Binder design against a bacterial LptE family protein

The target is a bacterial LptE family protein, possibly a single domain of it: MASRIYQRRTWGRGRGPGARARARLGVALVLIVSFSGCGYTVRNSLPSHLKTLAIPVFANNTVEFGLSDDVTRALVDAFLNNRQLKIVQERDANAVLRGAVVAYKNQVFGYTSQERATQYEIVLTVQATFRDMVKNRDLWREDALTVRTTYNVVSVAGQPAQTELDGRKDVIQKLADQIVSRTVQGW

The starting design is a 65-residue minibinder: DDFYVEYALYQLDDDDYIVFVYLYKYDDDGDLEYQGLLYTFYNKDDDDNTVTLYLDGYDVEIEID

Co-folded model of the target and the binder:
């Protein structure tokens, strides 16, 4: 018997009578992040009036399905783990981090002597702006912030073979960490 | 139009949550088309177990279990 996992539905319509989507609980991701990442005092370059941050969903200027959403989620998670700025809605925020994913490239990086790919490189480029909403000025802006990673599609030194999904996850995490560092530490 | 949603909760405090919502829409052929990620804030004591999300032209309410 074929059964569709078919969630509770309500109908969505703009501006008309209320339309509602009723979501069935999809156990998507329970990220219980319990590691305190810092055991020491970090130099904080943020002005003292910046205590809250909004991160609107990044635009996706690539053909990569869901890439900017993955980047946005990783950014929110990274700032939550950093704990120096409280994540809030844009209307309540002292600062806003806006951006777009502008390029994603997955290319061969290493070969065997028989020209079989063994390693790939992912290059991820975003544009991002961190804006002080109290003083109405950009604290930093990058038009082409670029992060790279490599992954092995064959086993190396006892490590299992990886996929592009592994590389994509890694480069997005590196990007999120770099943006948090630049925002909080001034780099 | 019919929406299919998946959501995840991130607990900020005893009663405060971030709700990440992955929104899908059925096309004319009955296949799901991903619409995007939205996220919002939900307080268990103040909110009536519902979260309202705004897409261009739509209000979408989600009931939190």

The site on the target combines a helix, carrying Asp69, Arg73, Val76 and Leu80, with loops around Ile55 and Ile87. The binder meets it with three strands. On the first, Tyr10 rests against target Leu80. On the second, Ile18 also touches target Leu80, Phe20 lies against target Arg73 and Val76, and Tyr22 hydrogen-bonds to that arginine. On the third, Tyr34 and Leu37 engage target Asp69, Tyr39 spans target Ile55 and Val76, and Phe41 covers target Ile87 to Gln89.

All structures and outcomes here are computed, so the rankings reflect predicted interfaces and no measured affinity. Each variant makes replacements in the working design, the best binder so far.

1. Leucine in place of Tyr4, isoleucine in place of Tyr34 and glutamate in place of Asp65 together rank worse, and the starting design stays. Tyr34 originally touches target Phe65 and hydrogen-bonds to target Asp69, a bond that an isoleucine side chain cannot make. The other positions have little or no contact, so Tyr34 is the likeliest loss, but the variant has no reliable pose and does not separate the replacements.

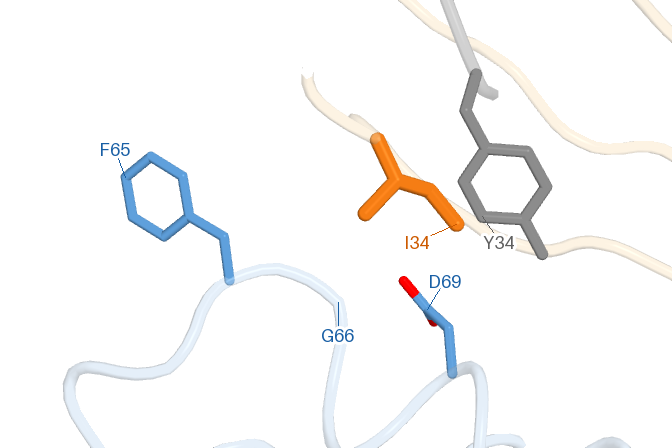
Isoleucine (orange) in place of Tyr34 (gray), with target Phe65, Gly66 and Asp69 in blue. Dashes in these pictures mark polar contacts in a single prediction; the description keeps to bonds found in a majority of the models.

2. With valine in place of Glu33, methionine in place of Leu37 and valine in place of Ile62, predicted binding is stronger, and this becomes the working design. On the third strand, Met37 keeps the backbone hydrogen bond and packing with target Asp69 and also reaches target Thr72. Its longer, flexible side chain may fit the helix better. Neither valine makes steady contact, but the pose shifts and no single replacement can take the credit.

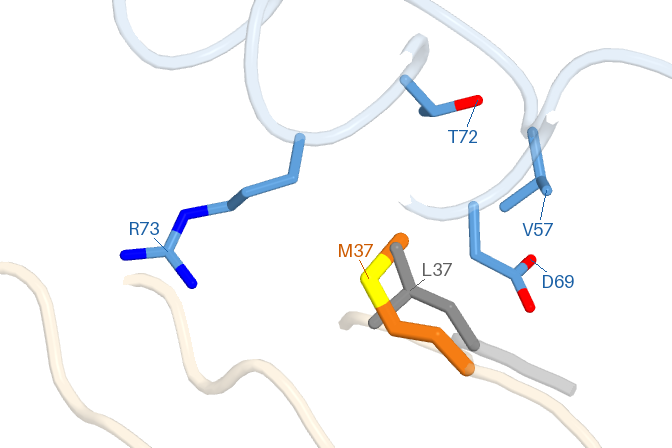
Methionine in place of Leu37, with target Val57, Asp69, Thr72 and Arg73.

3. Glutamine in place of Gly36 ranks about the same and is not kept. This third-strand glycine only grazes target Asp69, and glutamine merely brushes that residue and target Val57. As the pose shifts, binder Tyr34 loses its hydrogen bond to target Asp69 and its packing on target Phe65 and Gly66, at no evident net cost.

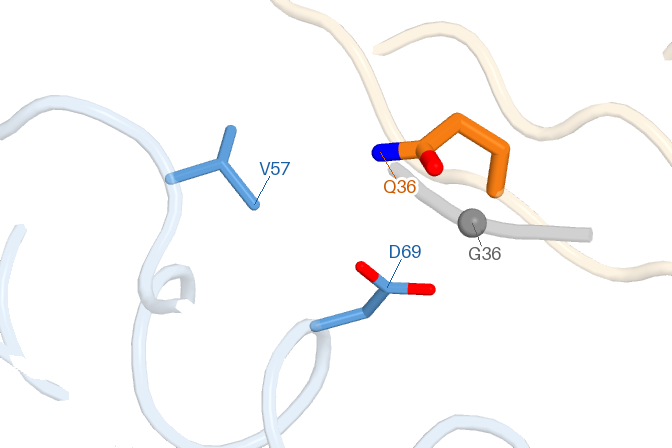
Glutamine in place of Gly36, with target Val57 and Asp69 and the old binder laid onto the new pose.

4. Tyrosine in place of Phe3 leaves predicted binding essentially unchanged, so Phe3 stays. This loop position goes from no steady contact to backbone hydrogen bonds with the backbone of target Arg4 and Tyr6, outside the main site, while binder Tyr34 stops packing against target Asp69. New hydrogen bonds in a model need not improve its rank.

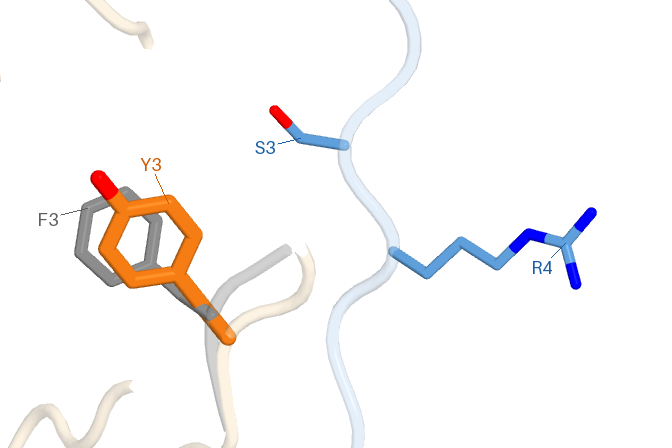
Tyrosine in place of Phe3, with target Ser3 and Arg4 and the old binder laid onto the new pose.

5. Valine in place of Tyr39 ranks far worse and is dropped. From the third strand, tyrosine hydrogen-bonds to the backbone of target Ile55 and lies against target Val57 and Val76. Valine keeps only the Val57 contact, probably because it lacks both the reach and the hydroxyl. Binder Met37 also loses its backbone bond to target Asp69, and new contacts from binder Tyr10 to target Arg73 and Asp77 do not compensate.

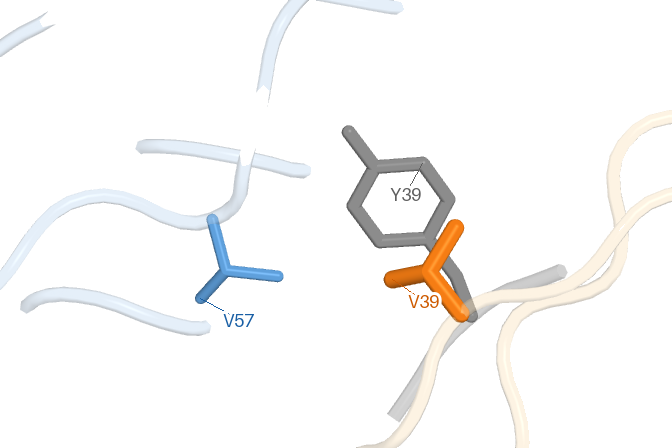
Valine in place of Tyr39, with target Val57 and the old binder laid onto the new pose.

6. Valine in place of Tyr10, tyrosine in place of Phe20 and phenylalanine in place of Tyr39 make predicted binding far weaker, and none is kept. The variant cannot be placed with confidence. Valine offers target Leu80 less surface, Tyr20 adds a hydroxyl near target Arg73 and Val76, and Phe39 lacks the hydroxyl for bonding to target Ile55. Any of these could contribute.

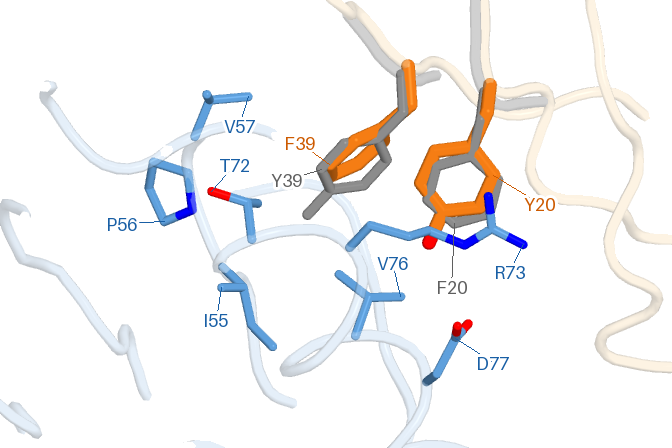
Phenylalanine in place of Tyr39 and tyrosine in place of Phe20, laid onto the earlier pose near target Ile55, Val57, Arg73 and Val76.

7. With isoleucine in place of Phe41, the variant ranks worse, so the third strand keeps its phenylalanine. Isoleucine still touches target Ile87, Val88 and Gln89, and adds a backbone hydrogen bond to the last. In the shifted pose, binder Tyr10 gains contact with target Arg73 while binder Tyr34 loses packing on target Asp69. The contacts do not clearly explain the decline, though a broad ring may cover this loop better.

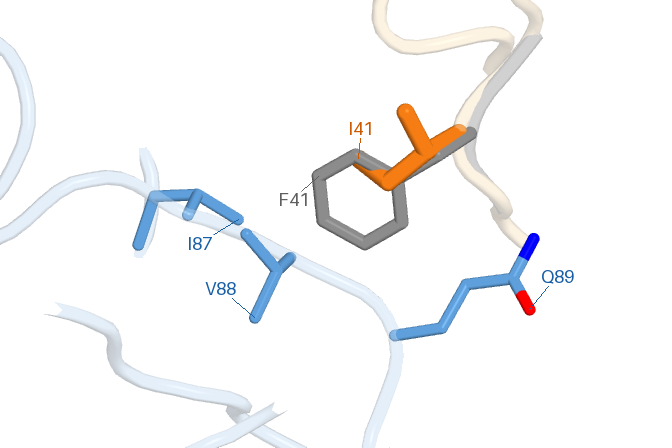
Isoleucine in place of Phe41, with target Ile87, Val88 and Gln89 and the old binder laid onto the new pose.

8. Glutamate in place of each of Phe20, Tyr22 and Met37 ranks far worse and is discarded. No dependable pose emerges. The original residues meet the target helix at Asp69, Thr72, Arg73 and Val76. Although acids might seem to suit that arginine, they probably sacrifice nonpolar packing and bring like charge near the aspartate. Their individual effects are unresolved.

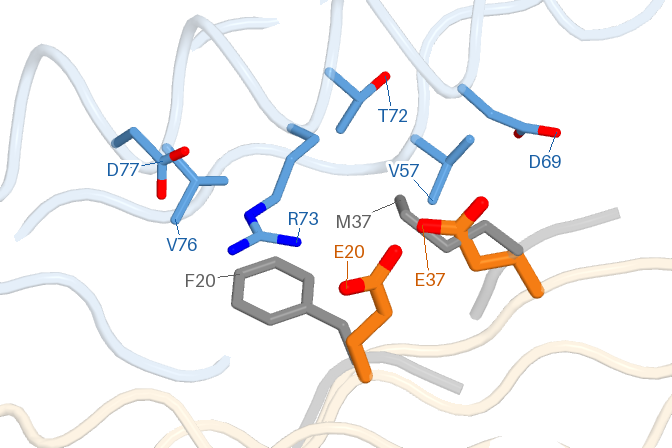
Glutamate in place of Met37 and of Phe20, laid onto the earlier pose near target Asp69, Thr72, Arg73 and Val76.

9. Arginine in place of Tyr10 ranks better and enters the working design. Like tyrosine, it lies against target Leu80 from the first strand, but it adds a salt bridge to target Asp77 and a hydrogen bond to target Asn81. A nonpolar stem with a charged tip appears to suit this mixed patch. The pose shifts, bringing binder Leu12 onto target Leu80, while binder Tyr34 loses packing on target Asp69.

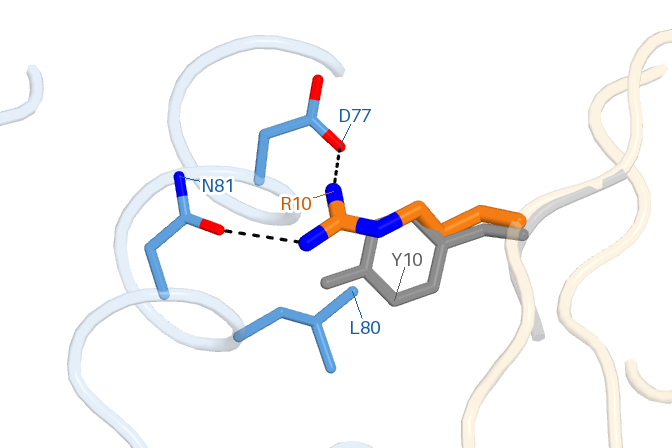
Arginine in place of Tyr10, with target Asp77, Leu80 and Asn81.

10. Arginine in place of Met37 gives much weaker predicted binding, and methionine stays. Methionine fits against target Asp69 and Thr72, whereas the variant has no trustworthy pose. A neighboring aspartate is evidently not enough to favor a positive charge, perhaps because target Arg73 is also close. A preference for an uncharged side chain here would fit the glutamate variant too.

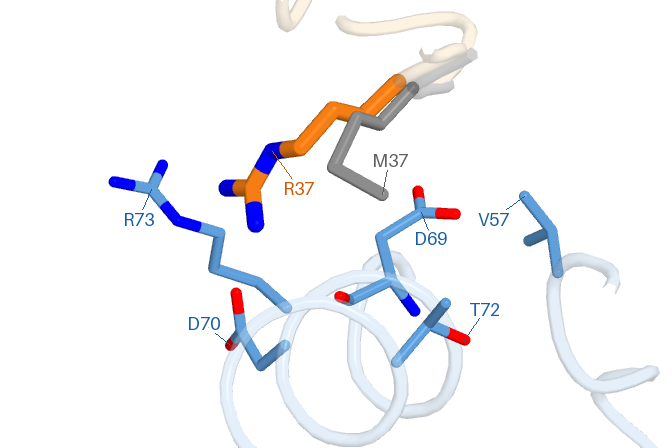
Arginine in place of Met37, laid onto the earlier pose near target Asp69, Asp70, Thr72 and Arg73.

11. Tryptophan in place of Tyr34 ranks worse and is set aside. It keeps the hydrogen bond to target Asp69 and the contact with target Gly66, but trades packing on target Phe65 for packing on the aspartate. Binder Tyr39 also slips off target Val57, suggesting that the larger ring disturbs how the third strand sits.

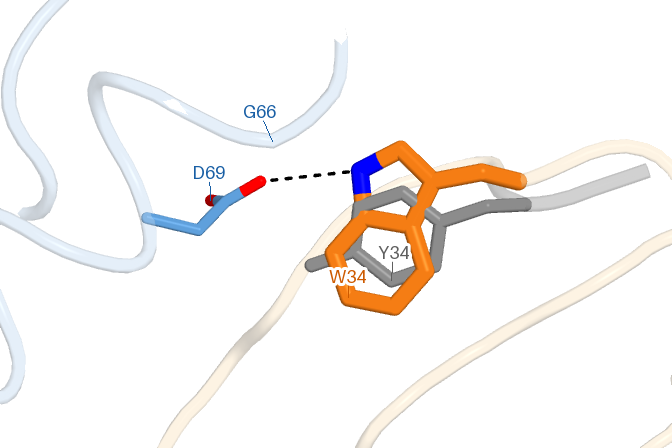
Tryptophan in place of Tyr34, with target Gly66 and Asp69 and the old binder laid onto the new pose.

12. With glutamine in place of Leu12, predicted binding is stronger, and the replacement is carried forward. Leucine on the first strand touches only target Leu80. Glutamine also reaches target Lys86 and Ile87 and hydrogen-bonds to the latter's backbone, so its amide plausibly anchors the strand to this loop. In the shifted pose, binder Asp16 gains a salt bridge to target Lys86, and binder Ile18 settles against target Leu80.

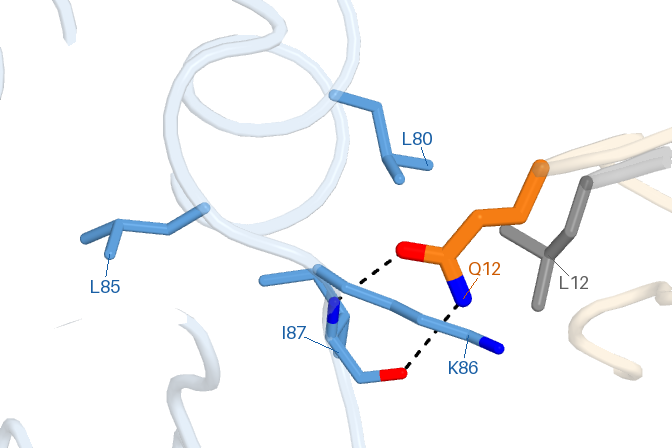
Glutamine in place of Leu12, with target Leu80, Leu85, Lys86 and Ile87.

13. Arginine in place of Tyr39 ranks far worse, so tyrosine remains. The hydrogen bond to the backbone of target Ile55 survives, but packing on target Val57 and Val76 disappears, which suggests that the bond alone is insufficient. Binder Arg10 also loses its bond to target Asn81, and new contacts from binder Tyr7 to target Arg8, Arg9 and Thr10 do not make up the difference.

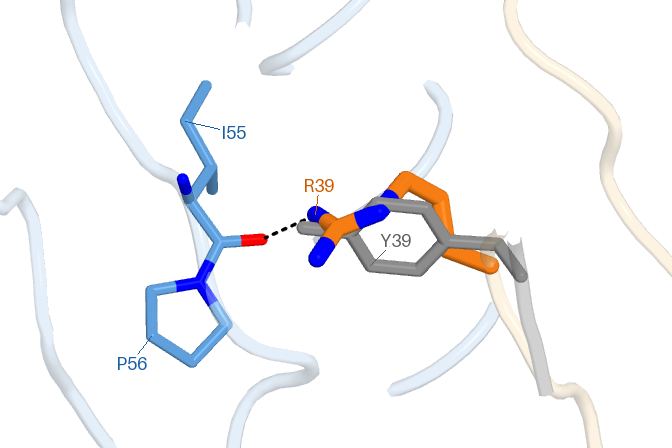
Arginine in place of Tyr39, with target Ile55 and Pro56 and the old binder laid onto the new pose.

14. Aspartate in place of Ala8, alanine in place of Asp46 and tyrosine in place of Thr52 leave the rank about level and are not adopted. On the first strand, Asp8 turns a glancing contact with target Arg73 into a salt bridge, while binder Tyr39 loses touch with target Val57. Binder positions 46, in a loop, and 52, on the fourth strand, make no steady contact before or after.

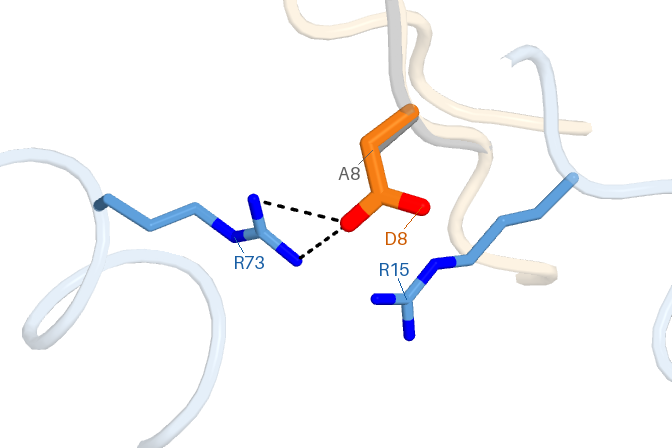
Aspartate in place of Ala8, with target Arg15 and Arg73 and the old binder laid onto the new pose.

15. Aspartate in place of Ala8, now alone, also ranks about the same, and alanine stays. The salt bridge to target Arg73 forms again, so the companion replacements were probably not masking a gain. The attraction may be offset by the cost of stripping water from the charges.

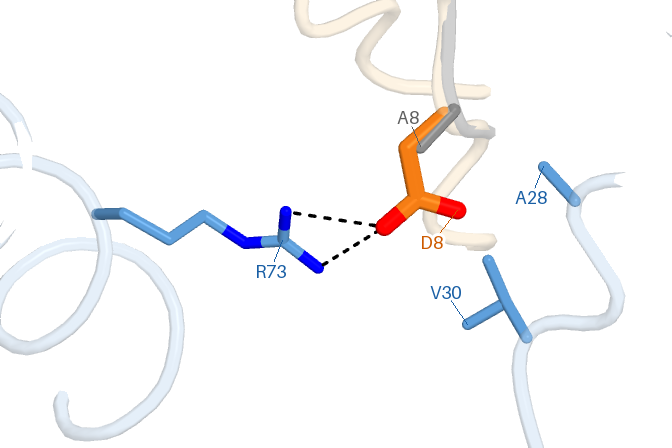
Aspartate in place of Ala8, with target Ala28, Val30 and Arg73 and the old binder laid onto the new pose.

16. Glutamine in place of Asp65 makes little difference to predicted binding and is not retained. The pose shifts, but neither residue at the binder's loop terminus holds a steady contact with the target.

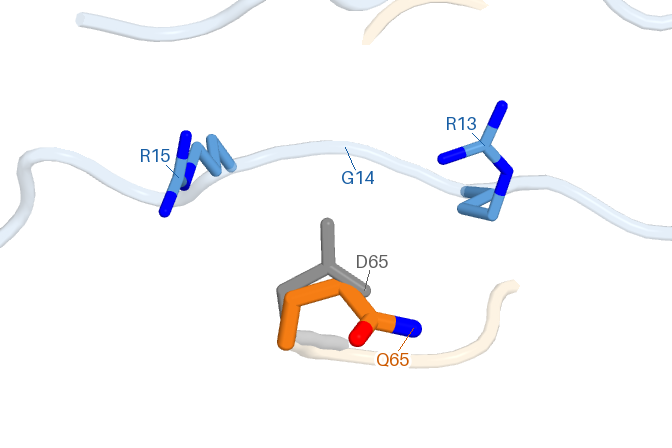
Glutamine in place of Asp65, with target Arg13, Gly14 and Arg15 and the old binder laid onto the new pose.

17. With tryptophan in place of Tyr39, predicted binding is weaker, and the working design stands. Tryptophan keeps the bond to the backbone of target Ile55 and the packing on target Val76, but exchanges target Val57 for Ile87. Binder Asp16 loses its salt bridge to target Lys86. The penalty is smaller than for valine or arginine, consistent with a site that favors a hydrogen-bonding aromatic of tyrosine's size.

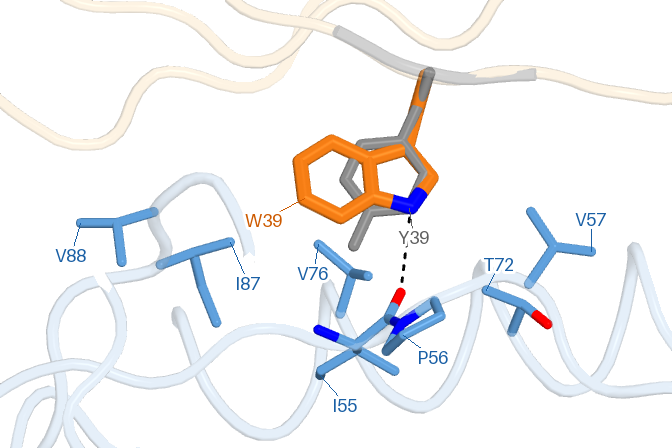
Tryptophan in place of Tyr39, with target Ile55, Val57, Val76 and Ile87.

18. Asparagine in place of Asp45 ranks about level with the working design and is not kept. This loop position has no steady target contact with either side chain, which probably explains why its charge matters little.

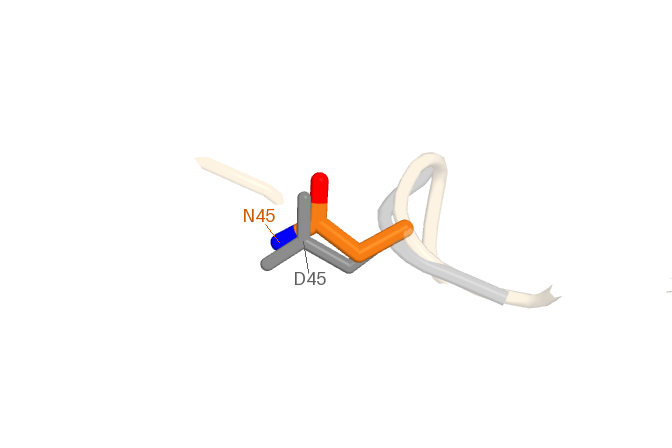
Asparagine in place of Asp45, with no target residue close enough to draw.

The best design overall is variant 12, which carries Arg10, Gln12, Val33, Met37 and Val62. It ranks far better than the start, and its interface is predicted with confidence.

Its sequence is: DDFYVEYALRQQDDDDYIVFVYLYKYDDDGDLVYQGMLYTFYNKDDDDNTVTLYLDGYDVEVEID

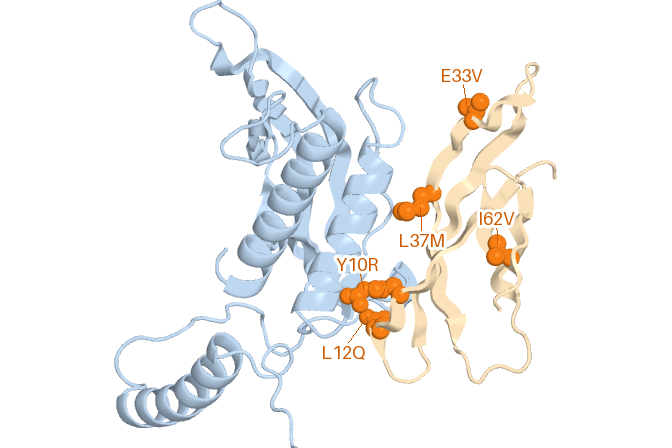
The final complex, with the target pale blue, the binder pale orange and side chains that differ from the start as orange spheres.

The predictions favor a binder that covers the target's nonpolar surface and adds polar bonds without giving up that packing. Binder position 39 prefers tyrosine, which both bonds to the backbone of target Ile55 and lies against target Val57 and Val76. Phenylalanine does better than isoleucine at binder position 41, tyrosine better than tryptophan at 34, and uncharged methionine suits 37. Binder Phe20 and Tyr22 hold target Arg73, though neither is tested alone.

On the first strand, the predictions favor arginine at position 10, reaching across target Leu80 to Asp77 and Asn81, and glutamine at 12, bonding to the backbone of target Ile87. Nearby, binder Ile18 adds nonpolar packing, and binder Asp13 and Asp16 pair with target Lys86. The replacements to avoid are charges at binder positions 37 and 39, a small side chain at 39, and oversized rings at 34 or 39. Little is expected from an added salt bridge at position 8 or from the loop replacements tried.